Mutating a minibinder against a HIRAN domain-containing protein

The target, a HIRAN domain-containing protein from Chromatiaceae, had the sequence MSHPQRPAASVHEPCLDEAIIGRHLVIQRSRLAGFRHHEAPALLPALRAGSHLTLTAERDNPHDDDAVAIHWQGHMLGYLPRGENLVVARLLARQRRLSARIRRLVPDAEHNQRLQIEVLMH

The starting binder, a helical protein of 71 residues, had the sequence MRIEEYEKFLEQLAKDNPEKVRSAFENVLRVLKAGKGEVAEEILEIFIEELEKNPDYREEFRVFLEAVEKQ

Structure prediction before any mutation:
């Protein structure tokens, strides 16, 4: 069991300085779209910074063929925002290895501000 | 590659583009600052494919590509 990593609650670093996490490249940081319309609010107490998320390209989505669905342990959390999904959707279509994880969780914030994720390229 | 030339040009182009295009430019800038030029080039290829679907932005990007090729 790894120790939970507790952030210092400081926001001093620029996002460009955090582009390499371990051996992985952060290509994008996004909030979730649709968080309150899916299972995510009921799952919030179980989510942690660092929780692993899966990315699924929904190329047959009739509203956005670049839609990227976000799941946690098989549970639907939401989507990448429509304005921020192009690169991830197309890298997935090119079969690049991408993963996502929860970067920041603010349970008491507005729904669209509770969860920030980061997309990592291996 | 001269990252300052790319950053300035991409920032100006992103001001006039749809949010998807602006987000892709931000991804390019992030990856370039991390020193991952091959990934940045792949993301630029994705952007070119999207611009070819929307001719309103194509000429401005062509000018950018021509400037890069002269480097």
């Amino acid at each position: 069991m790894s120790h939970p990593q507790r952030p210092a609650a400081s926001v001093h670093e620029p996002c460009l300085d955090e582009a390499i996490i371990g051996r992985h490249l952060v290509i994008q940081r996004s909030r979730l779209a649709g968080f309150r319309h899916h299972e995510a609010p009921a799952l919030l107490p179980a989510l942690r910074a660092g929780s692993h998320l899966t990315l699924t390209a929904e190329r047959d989505n009739p509203h956005d063929d670049d839609a990227v669905a976000i799941h946690w342990q098989g549970h639907m959390l939401g989507y990448l925002p429509r304005g921020e999904n192009l690169v991830v959707a197309r890298l997935l279509a090119r079969q690049r290895r991408l993963s996502a994880r929860i970067r920041r969780l603010v349970p008491d914030a507005e729904h669209n501000q509770r969860l920030q994720i980061e997309v990592l390229m291996h | 590659m001269r990252i300052e030339e790319y950053e300035k040009f991409l920032e100006q182009l992103a001001k006039d583009n749809p949010e998807k295009v602006r987000s892709a430019f931000e991804n390019v800038l992030r990856v370039l600052k991390a020193g991952k030029g091959e990934v940045a080039e792949e993301i630029l290829e994705i952007f070119i494919e999207e611009l070819e679907k929307n001719p309103d932005y194509r000429e401005e990007f062509r000018v950018f590509l021509e400037a890069v090729e002269k480097q």

The site on the target comprised a strand running from Leu25 to Arg29, the neighbouring Met121, a loop bearing Gly83 and Glu84, and a helix presenting Leu86, Val87, Arg90, Leu91 and Arg94, with Arg96 just beyond. The binder's second helix lay along the strand and loop, and its third faced the target helix. All structures and outcomes here were computed predictions, and no binding was measured. Each step mutated the best design so far, called the parent.

Step 1 put aspartate in place of the binder's Glu50, and the variant was about level with the parent by the score. The shorter acid still touched target Leu86 and formed a salt bridge with target Arg90, so the extra length of glutamate appeared dispensable. The parent was retained.

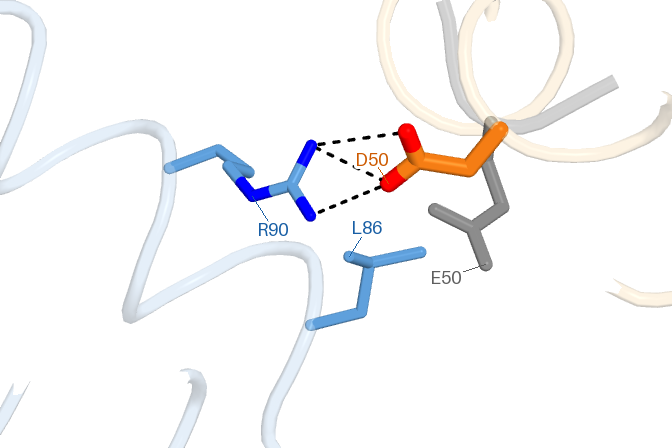
Aspartate in place of Glu50 near target Leu86 and Arg90, with the old side chain gray, the new one orange and target residues blue. Dashes in these pictures mark polar contacts in a single prediction; the text goes by what most predictions agree on, which may be fewer bonds.

Step 2 introduced serine in place of Asn27, leucine in place of Arg30 and arginine in place of Glu49. The score was essentially unchanged. Ser27 gave up a hydrogen bond to target Gln28 but took over the bond to the target's Ile27 backbone that Arg30 had made. Leu30 lay against the strand without setting a positive charge beside target Arg29, whereas Arg49 turned a salt bridge with target Arg94 into a meeting of like charges. Gains and losses may have cancelled, and none of the mutations was kept.

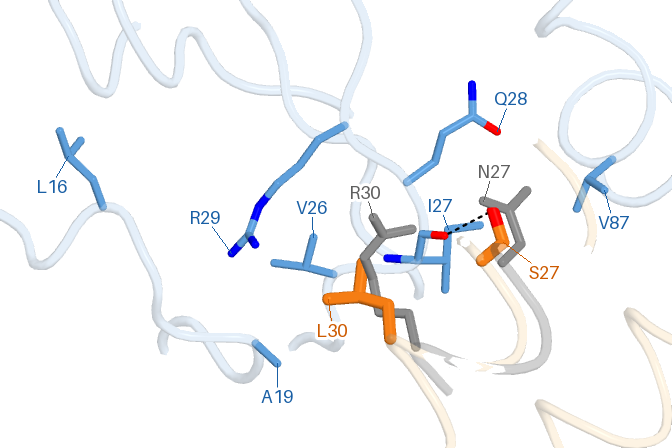
Leucine in place of Arg30 and serine in place of Asn27, beside target Val26 to Arg29.

In step 3, glutamate in place of Ser23 proved far inferior by the score, and the complex could no longer be modelled with confidence. The small serine had rested against target Glu84. A longer, negatively charged side chain probably both crowded and repelled that acid.

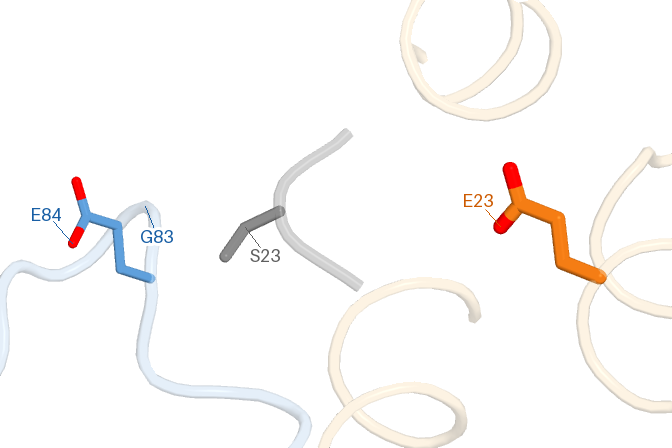
Glutamate in place of Ser23, overlaid on the parent's pose near target Gly83 and Glu84.

Step 4 combined lysine in place of Glu42, aspartate in place of Glu45 and valine in place of Ile46. The result was far inferior by the score and had no reliable pose. Glu42 had paired with target Arg94 and Arg96, Glu45 with Arg94, and Ile46 had nestled among target Leu86, Arg90, Leu91 and Arg94. Reversed charge and reduced hydrophobic bulk were both plausible causes, but could not be separated.

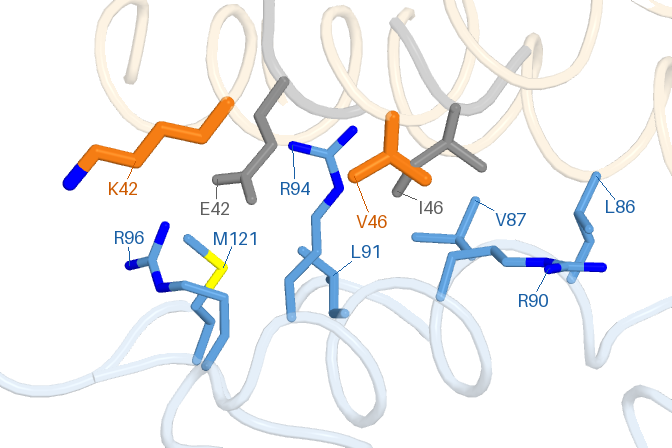
Valine in place of Ile46 and lysine in place of Glu42, with target Leu86, Arg90, Leu91, Arg94 and Arg96.

Step 5 placed aspartate, asparagine and alanine in place of Glu19, Arg30 and Glu49, respectively. By the score it was comparable to the parent, which stayed. Asp19 still touched target Gly83, and Asn30 preserved the hydrogen bond to the target's Ile27 backbone. Ala49 lost the salt bridge to target Arg94, suggesting again that this ion pair was not essential.

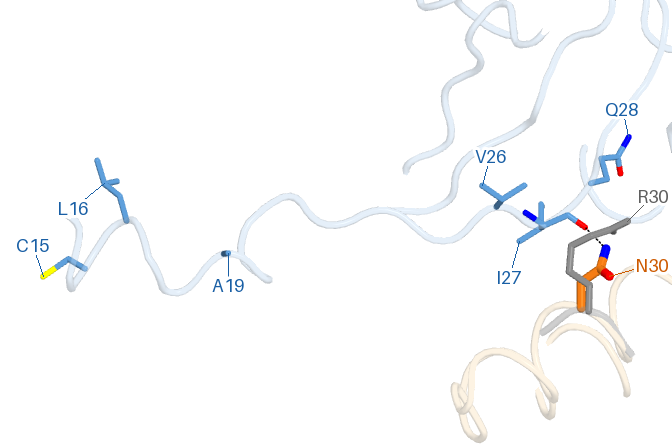
Asparagine in place of Arg30 beside target Val26, Ile27 and Gln28.

Step 6 brought threonine in place of Ala24, glutamine in place of Ala34 and aspartate in place of Glu45. This variant was superior by the score. Ala24 had only grazed the target helix, while the larger threonine settled against target Val87. Gln34 left alanine's contact with target Ile20, lay along target Leu25 and Val26, and hydrogen-bonded to the Val26 backbone, a natural partner for a side-chain amide. Asp45 lost the salt bridge to target Arg94. The new contacts plausibly outweighed that loss, although no single mutation could be credited. All three passed into the new parent.

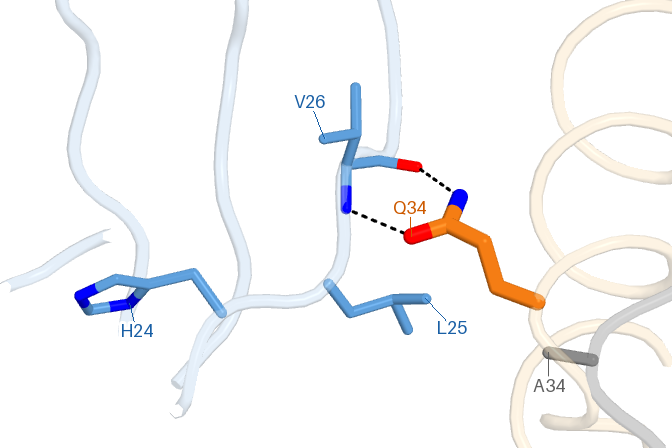
Glutamine in place of Ala34 near target His24, Leu25 and Val26, with the old binder overlaid on the new pose.

Step 7 used arginine in place of Gly35 and aspartate in place of both Glu42 and Glu49. It was far inferior by the score, with no trustworthy placement on the target. Both glutamates had reached target Arg94, and shortening them together may have left it poorly paired. Gly35 had made no lasting contact, but replacing it could have strained the loop between the binder's helices.

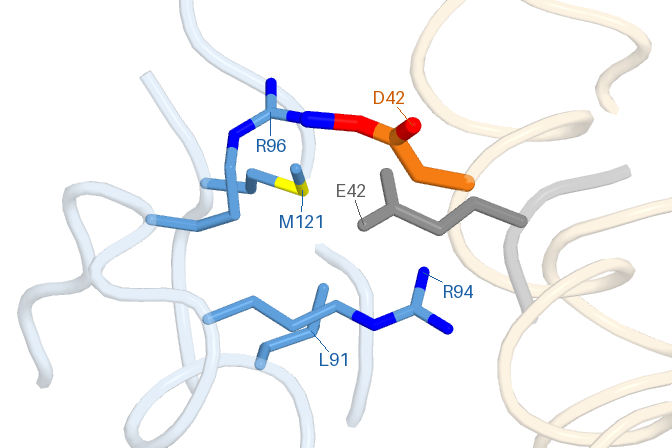
Aspartate in place of Glu42 with target Leu91, Arg94, Arg96 and Met121.

Step 8, with serine in place of Lys36, valine in place of Ile43 and arginine in place of Glu49, was far inferior by the score. Ser36 still touched target Leu25 and Val43 still touched target Val87, but the binder's Val31 lost contact with target Leu25 and Ile27. Arg49 faced the like charge of target Arg94, which now paired with the binder's Asp45. Since Arg49 had been tolerated in step 2, looser hydrophobic packing was a reasonable, though unproven, explanation.

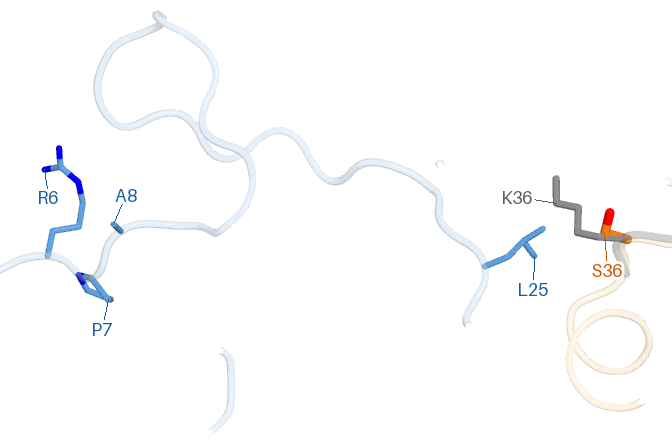
Serine in place of Lys36 near target Leu25 and Arg6 to Ala8.

In step 9, aspartate in place of Glu42 was tested alone and was inferior by the score. It kept the salt bridge to target Arg96, but exchanged the one to Arg94 for a backbone hydrogen bond and no longer rested on target Leu91. Negative charge alone was apparently insufficient: glutamate's extra methylene seemed to supply both reach and packing.

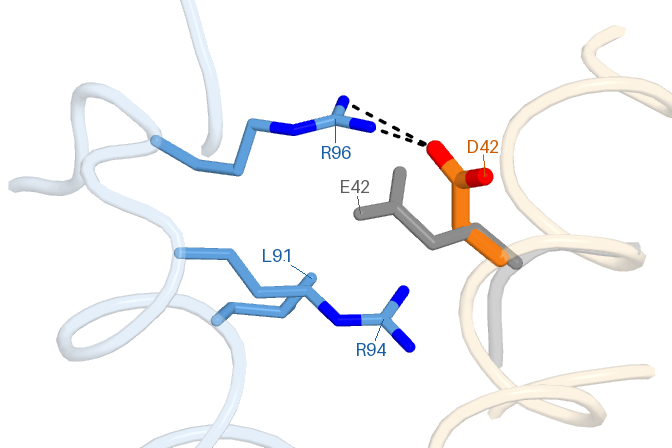
Aspartate in place of Glu42 beside target Leu91, Arg94 and Arg96.

Glutamine in place of Gly35, in step 10, gave a design inferior by the score. The new side chain reached target Leu25, but the binder shifted, and its Asn27 lost contact with target Ile27 and the hydrogen bond to target Gln28. Glycine permits backbone angles that other residues adopt poorly, which may have mattered more in this loop than an added contact.

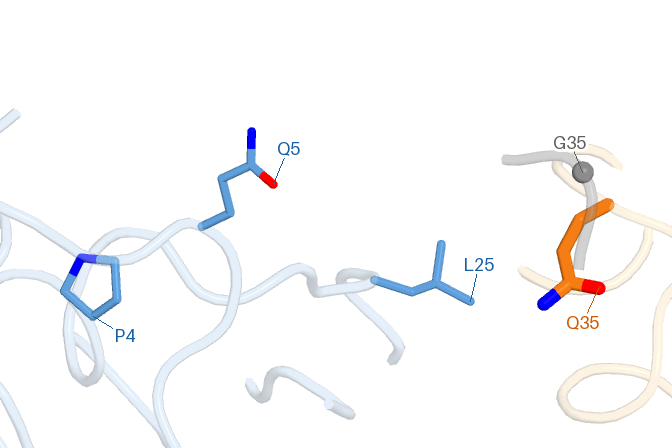
Glutamine in place of Gly35 near target Pro4, Gln5 and Leu25.

Step 11 put alanine in place of Glu19, with no appreciable change in the score. Alanine still touched target Gly83 and removed a negative charge near target Glu84, so that repulsion had probably been weak. The parent kept its glutamate.

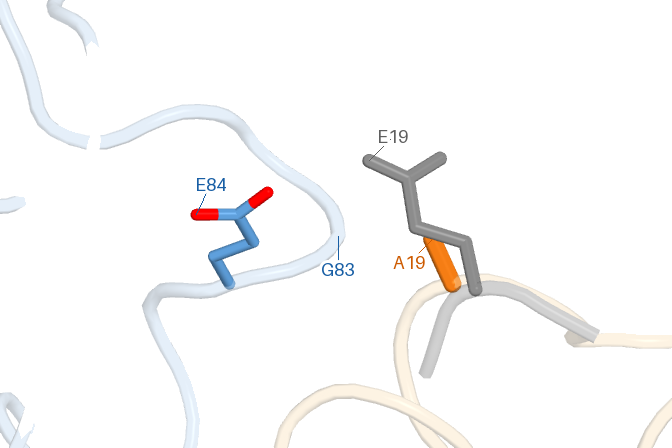
Alanine in place of Glu19 beside target Gly83 and Glu84.

Step 12 introduced histidine in place of Glu19, tyrosine in place of Glu42 and threonine in place of Glu50. The combination was inferior by the score. His19 only brushed target Gly83. Tyr42 lay against target Leu91 and Arg96, and Thr50 against target Leu86, but the salt bridges these positions had made to target Arg90, Arg94 and Arg96 were gone. Neutral side chains probably suited this basic patch less well.

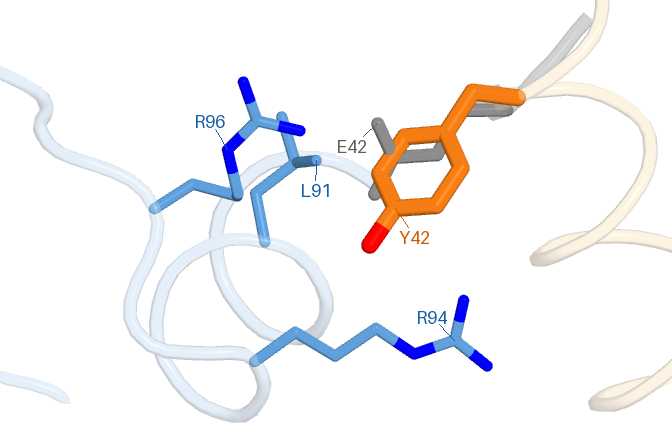
Tyrosine in place of Glu42 with target Leu91, Arg94 and Arg96.

Step 13 had aspartate in place of Asn27, glutamate in place of Asp45 and alanine in place of Ile46. Far inferior by the score, it yielded no dependable pose. Glu45 merely restored the starting residue, so suspicion fell on the other two. Aspartate lacked the hydrogen-bond donor of Asn27, which had bonded to target Gln28, and alanine could hardly fill the space between target Leu86 and Leu91.

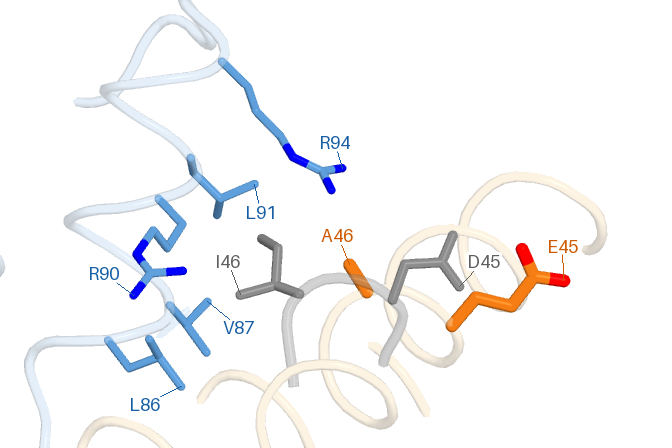
Alanine in place of Ile46 and glutamate in place of Asp45, overlaid on the parent's pose near target Leu86, Arg90, Leu91 and Arg94.

Step 14 set methionine in place of Arg30, serine in place of Lys36 and valine in place of Ile43, and was inferior by the score. Met30 lay on target Val26 and Gln28 but lost arginine's bond to the target's Ile27 backbone, which the binder's Asn27 took up. Ser36 and Val43 kept their partners, yet the binder's Val31 again parted from target Ile27. The resemblance to step 8 cast suspicion on the two shared mutations.

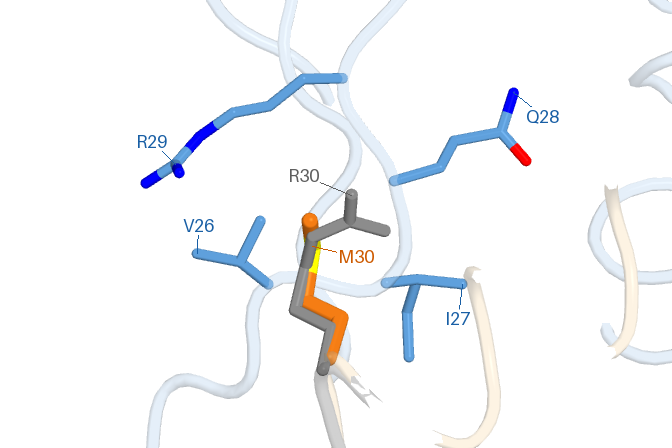
Methionine in place of Arg30 beside target Val26 to Arg29.

In step 15, leucine in place of Tyr57 was superior by the score. Neither residue, in the binder's fourth helix, made steady contact with the target, so the contacts did not explain the gain. Leucine may have favoured the helix or packed better within the binder. This variant became the parent.

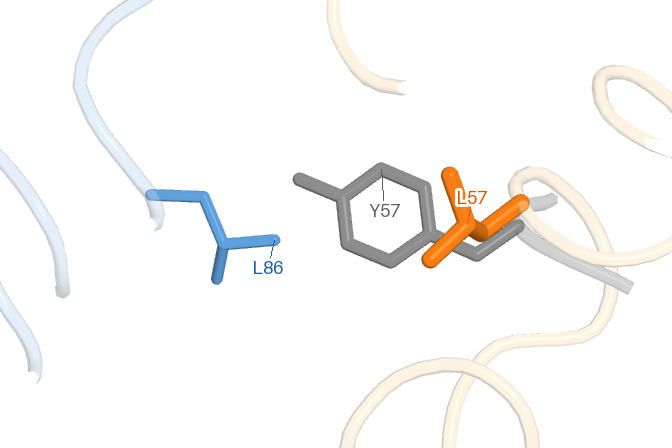
Leucine in place of Tyr57, shown with target Leu86.

Step 16 tested valine in place of Ile43 by itself, and it was far inferior by the score. Isoleucine had pressed against target Val87, whereas valine only skimmed target Ile27, Val87, Leu91 and Met121. Losing one methylene probably left this hydrophobic hollow underfilled. Valine may likewise have contributed to the losses in steps 8 and 14, although it still reached Val87 there.

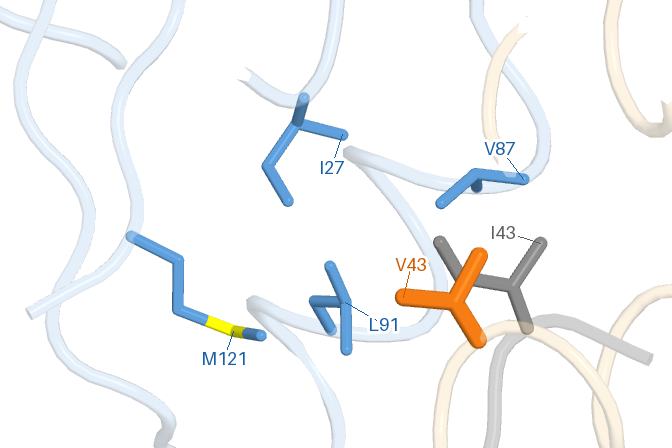
Valine in place of Ile43 among target Ile27, Val87, Leu91 and Met121.

Alanine in place of Val21, in step 17, was inferior by the score. Neither side chain engaged the target, so any cause was presumably indirect, perhaps weaker packing behind the binder's second helix.

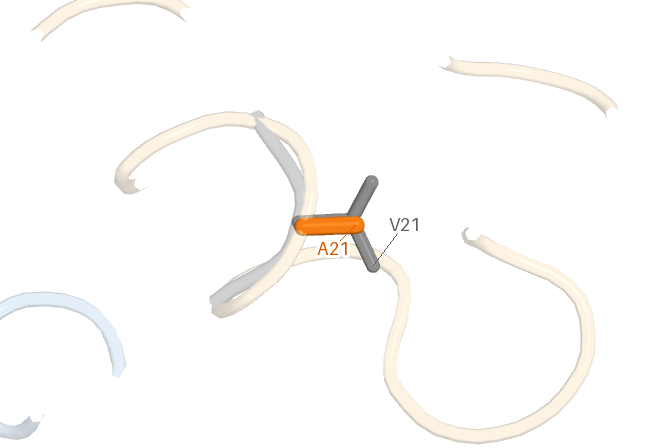
Alanine in place of Val21, with no target residue close enough to be drawn.

Step 18 combined methionine in place of Arg30 with aspartate in place of both Glu41 and Glu50. By the score it was inferior to the parent. Met30 spread over target Val26, Ile27 and Gln28, again surrendering the backbone hydrogen bond to the binder's Asn27. Position 41 remained out of contact, while Asp50 kept its salt bridge to target Arg90 but lay near the like-charged target Asp66. Methionine had now appeared in two inferior variants, though never alone.

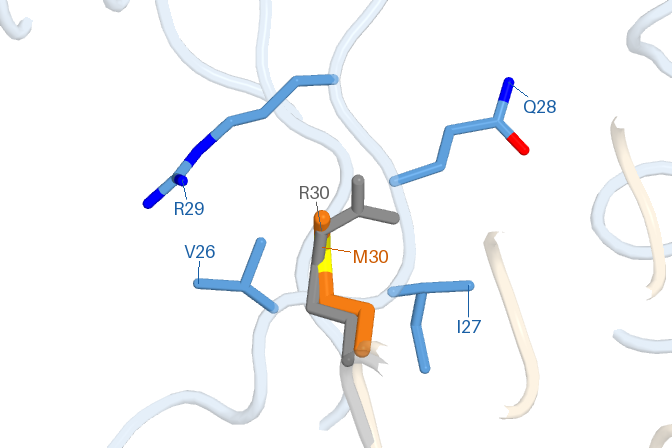
Methionine in place of Arg30 against target Val26, Ile27 and Gln28, near Arg29.

Step 19 put asparagine in place of Ile46. The variant was far inferior by the score and could not be placed confidently. Isoleucine had packed against target Leu86 and Leu91 and alongside Arg90 and Arg94, whose stems are nonpolar. A small polar amide was probably a poor match for these surroundings, consistent with the losses in variants carrying valine or alanine here.

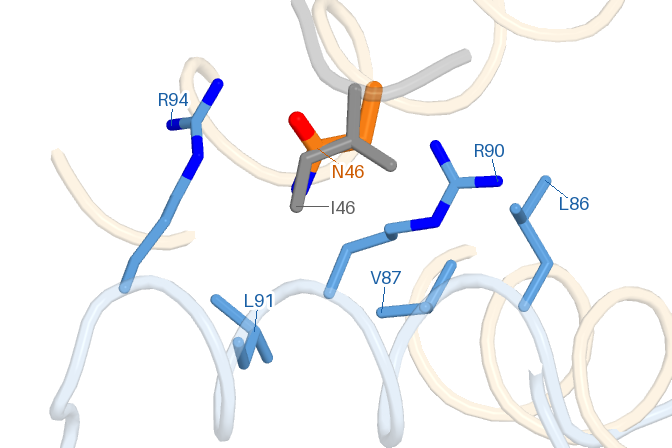
Asparagine in place of Ile46, overlaid on the parent's pose among target Leu86, Val87, Arg90, Leu91 and Arg94.

The best design was that of step 15, carrying Thr24, Gln34, Asp45 and Leu57. It was far superior to the starting binder by the score, and its interface was predicted with confidence. Its sequence was MRIEEYEKFLEQLAKDNPEKVRSTFENVLRVLKQGKGEVAEEILDIFIEELEKNPDLREEFRVFLEAVEKQ

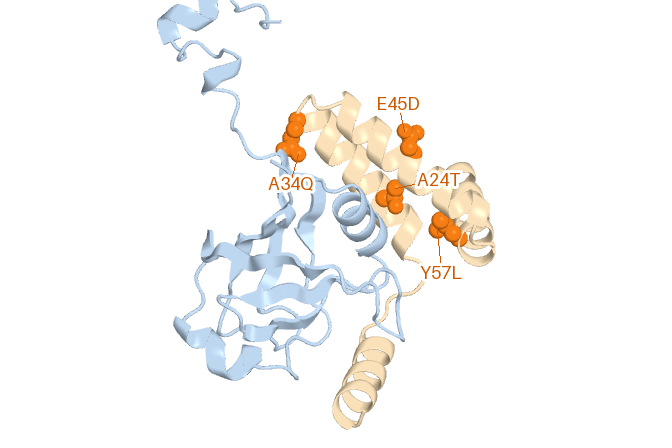
The final complex, with the target pale blue, the binder pale orange and the side chains that differ from the start as orange spheres.

The predictions favoured a binder that filled the hydrophobic patch around target Leu86, Val87 and Leu91 with isoleucines at positions 43 and 46, and bordered it with acids. Glu42 was the best supported of these, being long enough to pair with both target Arg94 and Arg96. Position 50 accepted either acid opposite target Arg90 when changed alone, while positions 19, 45 and 49 appeared more forgiving. Along the target strand, the preferred design combined packing from Val31 and Val39 with hydrogen bonds from Asn27, Arg30 and Gln34. Thr24 against target Val87 was favoured as part of a group, and Val21 and Leu57 mattered without steady contact with the target. The predictions argued against smaller or polar residues in the hydrophobic patch, a shortened or non-acidic residue at position 42, glutamate at position 23 beside target Glu84, and replacement of the binder's loop residue Gly35.